# A nanobody against peptide-methionine (R)-S-oxide reductase

The surface covered by this nanobody, on peptide-methionine (R)-S-oxide reductase, consists of several loops and the strands beside them, where aromatic and charged side chains lie close together. The structures and binding outcomes we will see are all predictions, with no experiment behind them.

The target: MTDTKTERQLTPEQYRVLRERGTERPGSSPLNHEKRPGEFECAGCGAELFDAHTKFESGTGWPSFWDTKPGAVTTTTDTSHGMVRTEFNCAKCGGHLGHVFNDGPGPTGLRYCTNGCALDFKPAAK

The starting nanobody: QVQLQESGGGLVQAGGSLRLSCAASGNISSYNLAGWYRQAPGKEREFVASINRGGSTLYADSVKGRFTISRDNAKNTVYLQMNSLKPEDTAVYYCAVIRFSTRVPGGSEVYWGQGTQVTVSS

Here is the predicted structure of the unmutated complex.
């Protein structure tokens, strides 16, 4: 059970995604179009999750990354929706972030398909 | 199902250039990504370069500044311009196209070419 005194204030949609394993509607996050250098952090706890250089345009309507910060996420098996998928979560707070697939375009071969509302973007200085 | 055919490989001296082509049998603009991968003898296949539907590119560190991926949707063809070739670039080069699911985060359709040999002599 999550310790409530470490929980950030979350919007209802952020809570549904991070804590109830919901999926935001595709196209709904402005982070789909975020291209500036910087870092993506967990909206639930502020842990660094992705460097912006790993972000790529997948055309799916969900922010997509080909790699994480080392140790930033954990994975579990998800059998919902009649599929077997790999869910990934923030390693610090356990918040649901999305699903990872082995069809990515970069050196890892991975695609982290991520709910944008679960992320805060921190642009690089200047 | 789309079929992919690579061409343009061959033997080239170190420092030289080659241009690979990947001709698709169908509408390549319907895929979210197109890319090039390579496999040297005794090694696992590795990523070289990709280009998305909007034209954004990604490169392996080992080829940045030397290789350029591009796409011509009218010709249903993906290209890899390879400059300043080194012996370690010797490999079979494969092209691939990928379509991602958009209804729920899910799988993909991936189609591979049969590969073209690139050999760089010192």
């Amino acid at each position: 059970m999550t310790d409530t005194k470490t929980e950030r204030q979350l919007t209802p949609e952020q809570y549904r995604v991070l804590r109830e394993r919901g999926t935001e509607r595709p196209g709904s996050s402005p982070l789909n179009h975020e291209k500036r250098p910087g870092e993506f952090e967990c909206a639930g706890c502020g842990a660094e999750l992705f460097d912006a250089h790993t972000k790529f345009e997948s055309g799916t309507g969900w922010p997509s990354f080909w790699d994480t910060k080392p140790g930033a996420v954990t994975t579990t098996t998800d059998t919902s929706h009649g599929m077997v998928r790999t869910e990934f979560n923030c390693a610090k707070c356990g918040g649901h972030l999305g699903h990872v697939f082995n069809d990515g375009p970069g050196p890892t071969g991975l695609r982290y398909c991520t709910n944008g509302c679960a992320l805060d973007f921190k642009p690089a200085a200047k | 199902q789309v079929q992919l055919q690579e061409s343009g490989g061959g033997l080239v001296q170190a420092g030289g250039s080659l241009r690979l082509s990947c001709a698709a049998s169908g509408n390549i603009s319907s895929y979210n990504l197109a890319g090039w991968y390579r496999q040297a003898p005794g090694k696992e296949r590795e990523f070289v370069a990709s280009i998305n539907r909007g034209g954004s590119t990604l490169y392996a560190d080992s080829v940045k500044g030397r290789f350029t991926i591009s796409r011509d949707n009218a010709k249903n063809t993906v290209y890899l311009q390879m400059n300043s070739l080194k012996p370690e670039d010797t490999a079979v080069y494969y092209c691939a196209v990928i379509r991602f699911s958009t209804r729920v985060p899910g799988g993909s359709e991936v189609y591979w070419g049969q590969g073209t040999q690139v050999t760089v002599s010192s």

Numbering runs sequentially along each chain. Mutations always refer to the binder, and each variant was compared with its parent, the best design up to that point.

## The target's Pro105 and the adjoining strands

We began with S50M, in CDR2, which the model suggested would raise affinity. Serine had only grazed the target's Pro105, whereas methionine lay against both that ring and the target's Phe56. A longer nonpolar side chain plausibly suited this hydrophobic patch, and the variant became the parent.

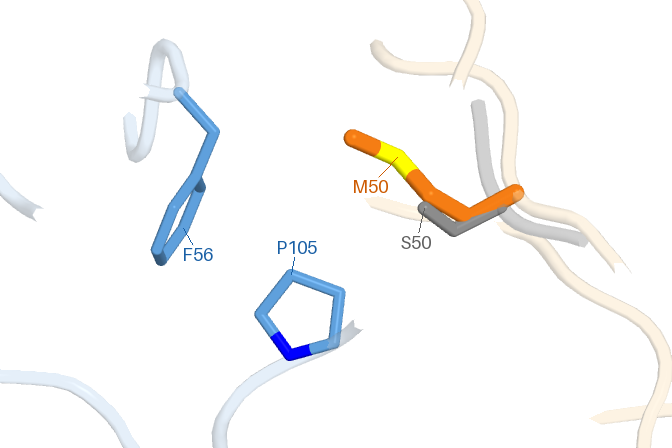
S50M beside the target's Phe56 and Pro105, with the old side chain gray, the new one orange and target residues blue. These views use one predicted model apiece and draw its polar contacts as dashes; the text follows the consensus of the predictions, so the two can differ.

F100Y and P105M, both in CDR3, together improved predicted affinity and were kept. Tyrosine preserved phenylalanine's contacts with the target's Ser58, Thr60, Asp103 and Arg111, adding a hydrogen bond to the Asp103 backbone. Methionine retained proline's contacts with the target's Trp62 and Cys113 and its backbone bond to Arg85, while trading Thr23 and Phe101 for Gly98 and His99. Either mutation could have supplied the gain.

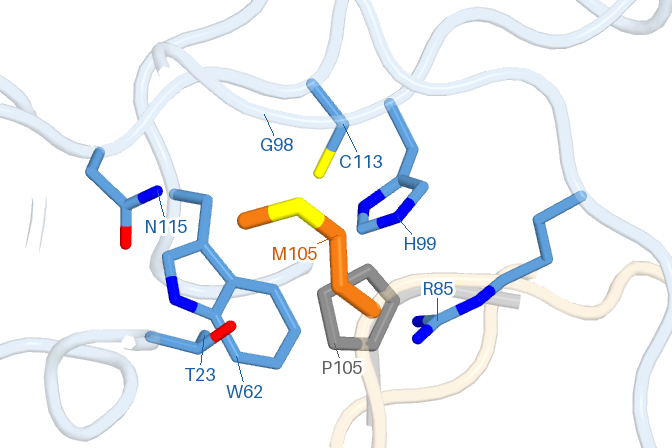
P105M among the target's Thr23, Trp62, Arg85, Gly98, His99 and Cys113.

With L58T in CDR2 and I98L and R103G in CDR3, recognition was expected to deteriorate sharply, so the parent stayed. Leu58 had rested on the target's Pro105, but threonine made no lasting contact. The other two positions remained marginal. Losing nonpolar cover may have mattered, although it was not tested alone.

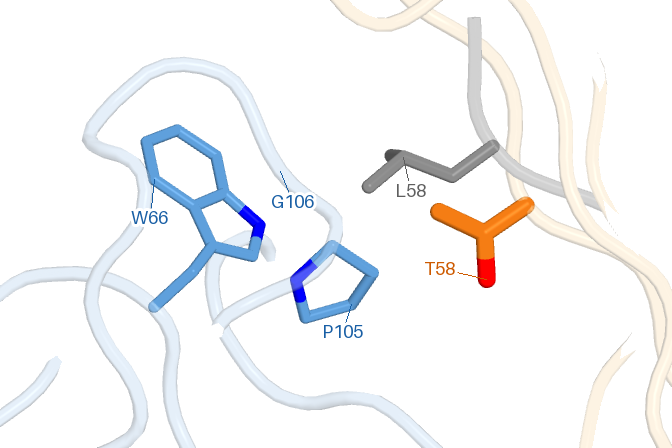
L58T near the target's Trp66, Pro105 and Gly106.

## Around the target's Asp103

According to the model, S108G in CDR3 probably strengthened binding, and it was carried forward. Serine had touched and hydrogen-bonded to the target's Asp103; glycine bonded to it through the backbone. Perhaps removing the side chain let the loop settle more comfortably.

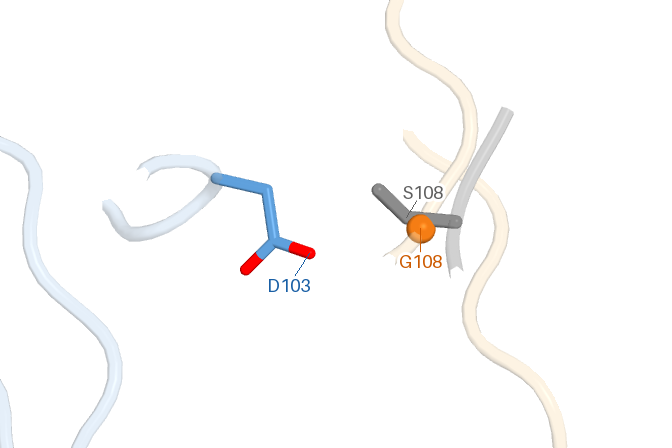
S108G next to the target's Asp103.

Y100I brought a decline in predicted affinity and was dropped. Isoleucine still reached the target's Thr60 and Arg111, but lost Ser58 and Asp103, including the hydrogen bond. New contacts from the binder's Asn32 and Ser56 apparently could not make up for the missing ring and hydroxyl.

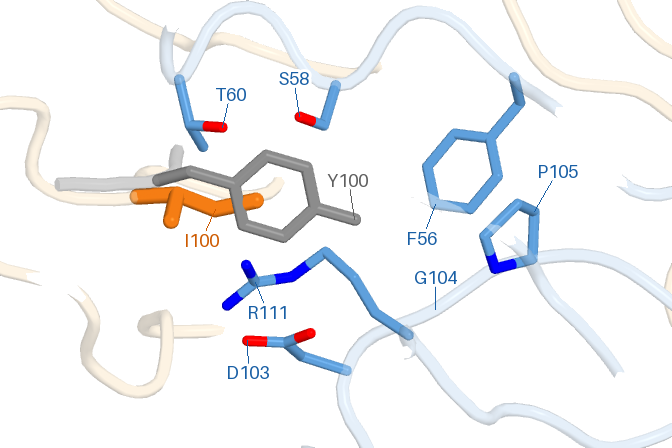
Y100I with the target's Ser58, Thr60, Asp103 and Arg111.

Combining L33V in CDR1 with S101V and G108E in CDR3 was forecast to damage recognition severely, and the parent stood. The variant could not be placed reliably on the target, so its contacts are unknown. Valine might have fallen short of the target's Phe56 and Pro105, which Leu33 had covered, or glutamate might have been repelled by Asp103.

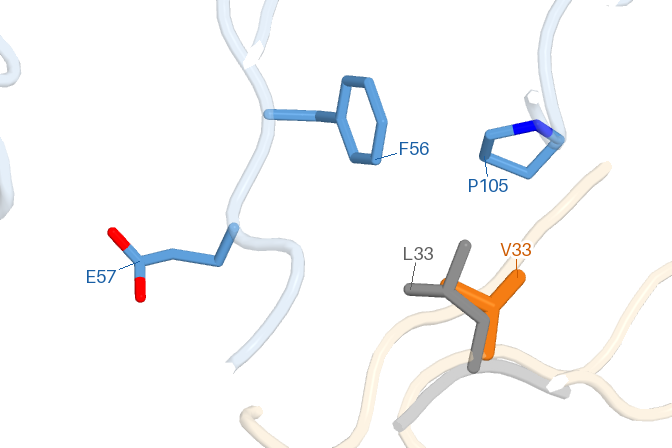
L33V near the target's Phe56, Glu57 and Pro105.

## The target's Glu57 and Phe101

N52A in CDR2, with S101N and G107L in CDR3, probably boosted affinity in the model, giving us a new parent. Alanine gave up asparagine's hydrogen bond to the backbone of the target's Glu57 but stayed in contact, and the binder's Gly54 and Ser56 now bonded to that glutamate. Leu107 leaned against the target's Phe101 and Asp103, which glycine had only brushed, while Asn101 stayed peripheral. No single mutation can take the credit.

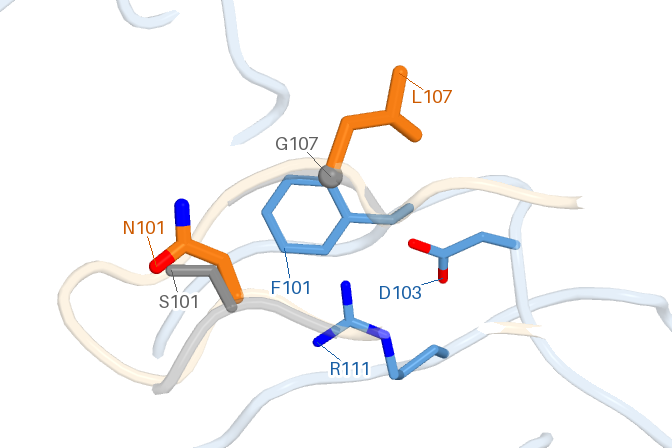
G107L and S101N, shown with the target's Phe101, Asp103 and Arg111.

For G55Q and L58F in CDR2, together with Y100E, predicted affinity fell far below the parent's, and none was kept. No trustworthy binding arrangement emerged. Glutamate would have replaced an aromatic ring with negative charge near the target's Asp103, though crowding from the larger CDR2 residues was also possible.

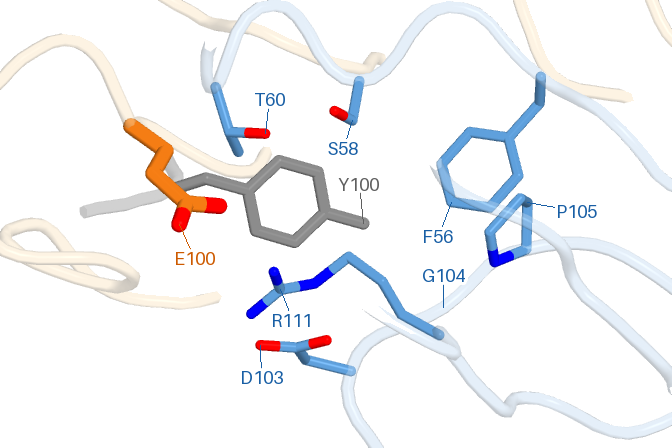
Y100E, laid onto the parent's pose, near the target's Ser58, Thr60, Asp103 and Arg111.

## Along CDR3

Making T102F, G106W and G108H was expected to impair recognition greatly, leaving the parent in place. Phe102 still met the target's Thr60, and His108 bonded to Asp103. Trp106 reached the target's Met83, Arg85 and Phe101, but lost glycine's backbone bond to Arg111. The binder's Met105 also lost its bond to the target's Arg85, suggesting that added bulk had displaced the loop.

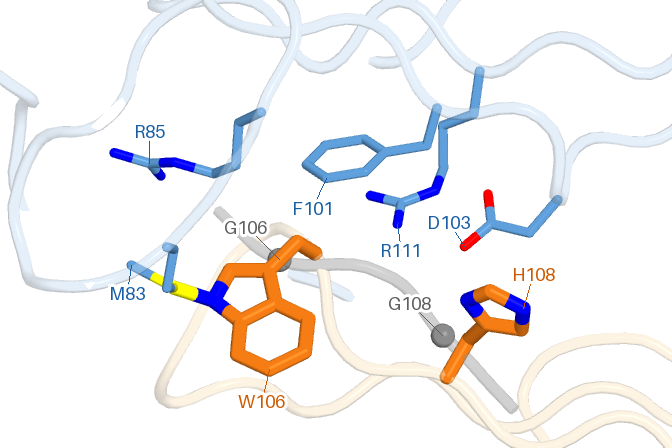
G106W and G108H with the target's Met83, Arg85, Phe101, Asp103 and Arg111.

The model indicated that N101H probably left affinity about the same, and it was not adopted. Both side chains merely skimmed the target's Thr60 and Trp62, consistent with a minor role at the interface.

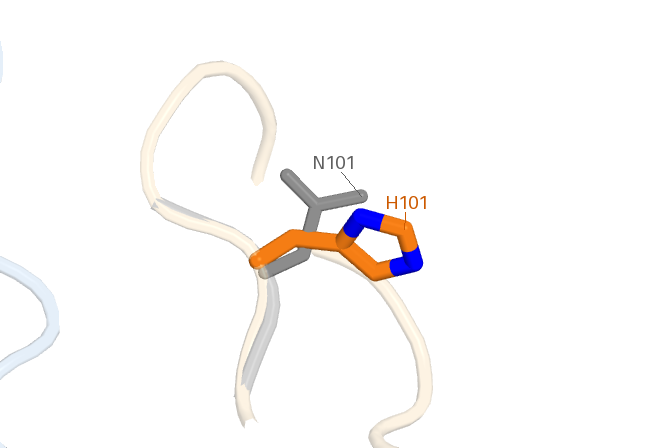
N101H, with no target residue close enough to be drawn.

G108R produced a large drop in predicted affinity and was set aside. Arginine formed a salt bridge with the target's Asp103 in place of glycine's backbone bond, which looks attractive. However, the binder's Met105 lost the target's Thr23, Gly98 and Thr114. The likely lesson is that an ion pair need not repay the cost of disturbing neighboring contacts.

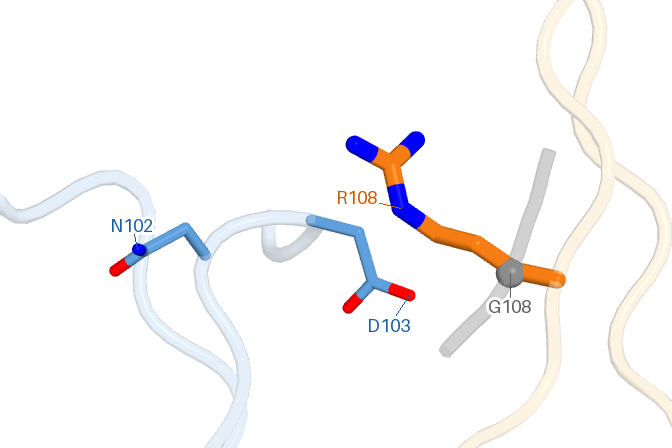
G108R beside the target's Asn102 and Asp103.

With Y100H, T102G and G106K, recognition was again expected to suffer badly, and the parent remained. Of tyrosine's partners on the target, histidine kept only Thr60, which position 102 lost on becoming glycine. Lys106 preserved the backbone bond to the target's Arg111, but the binder's Leu33 came away from Phe56 and Pro105. These widespread losses cannot be assigned to one mutation.

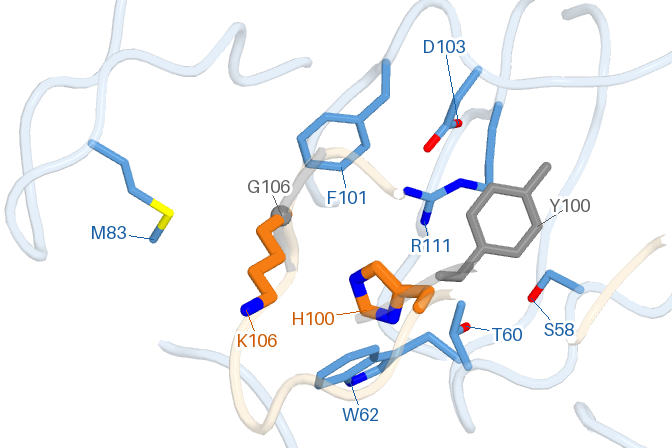
Y100H and G106K near the target's Ser58, Thr60, Phe101, Asp103 and Arg111.

G106S, by the model's estimate, made little difference to affinity and was not retained. The backbone bond to the target's Arg111 survived, although the binder's Met105 shifted its contacts. There seemed to be room for a small side chain.

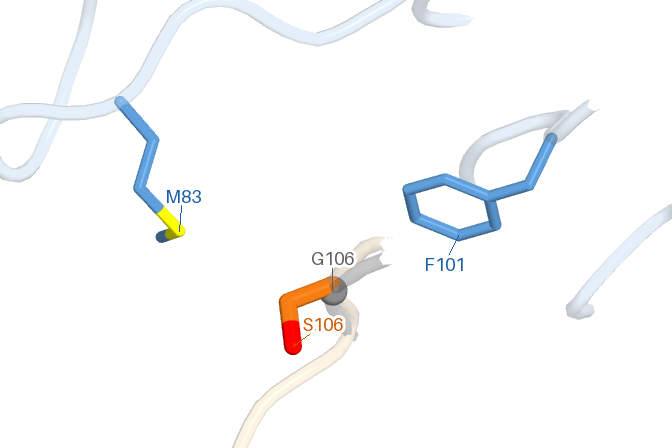
G106S near the target's Met83 and Phe101.

For V104Y with V110Y, predicted affinity stayed level with the parent's, so neither went forward. Tyr104 touched the target's Met83 as valine had. Tyr110 gained hydrogen bonds to the backbone of the target's Asp103 and Gly104. The contacts do not explain why this brought no benefit.

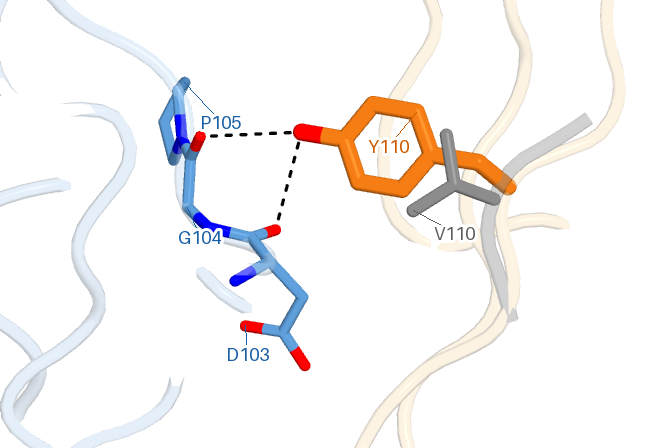
V110Y alongside the target's Asp103, Gly104 and Pro105.

With L107E, recognition was expected to continue essentially unaltered, and leucine stayed. Glutamate kept contact with the target's Phe101 but not Asp103, suggesting that this position did not require a hydrophobic residue.

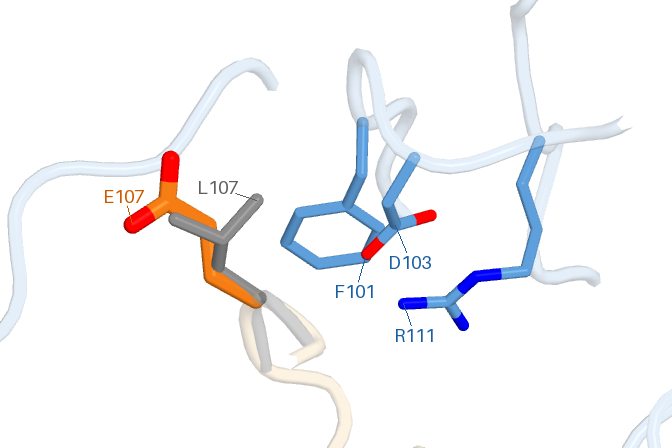
L107E with the target's Phe101, Asp103 and Arg111.

## The whole interface

The best design carried S50M, N52A, F100Y, S101N, P105M, G107L and S108G. It was predicted to bind far better than the starting nanobody, with a confidently modelled interface.

Its sequence: QVQLQESGGGLVQAGGSLRLSCAASGNISSYNLAGWYRQAPGKEREFVAMIARGGSTLYADSVKGRFTISRDNAKNTVYLQMNSLKPEDTAVYYCAVIRYNTRVMGLGEVYWGQGTQVTVSS

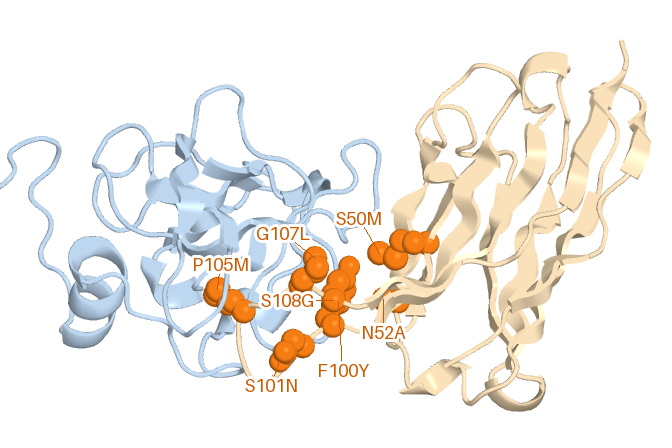
The final complex, with the target pale blue, the binder pale orange and side chains that differ from the start as orange spheres.

So what does this target want? The predictions favor nonpolar cover over its Phe56 and Pro105, supplied by the binder's Met50 and Leu33, with Leu58 and Phe47 also against the proline. They favor a large aromatic residue at binder position 100, spanning the target's Ser58, Thr60, Asp103 and Arg111. The binder's Met105 beside the target's Trp62 and Cys113, and CDR2 hydrogen bonds to Glu57, belong to the preferred design, although their individual contributions were never isolated.

In CDR3, the predictions favor backbone bonds to the target's Arg85, Arg111 and Asp103, with glycine or serine at binder position 106 and glycine at 108. Positions 101 and 107 appear more tolerant. The changes to avoid are removing the ring at 100, placing arginine at 108 even for a salt bridge and, on the weaker evidence of combined mutations, adding bulk at 106 or shortening the leucines at 33 and 58.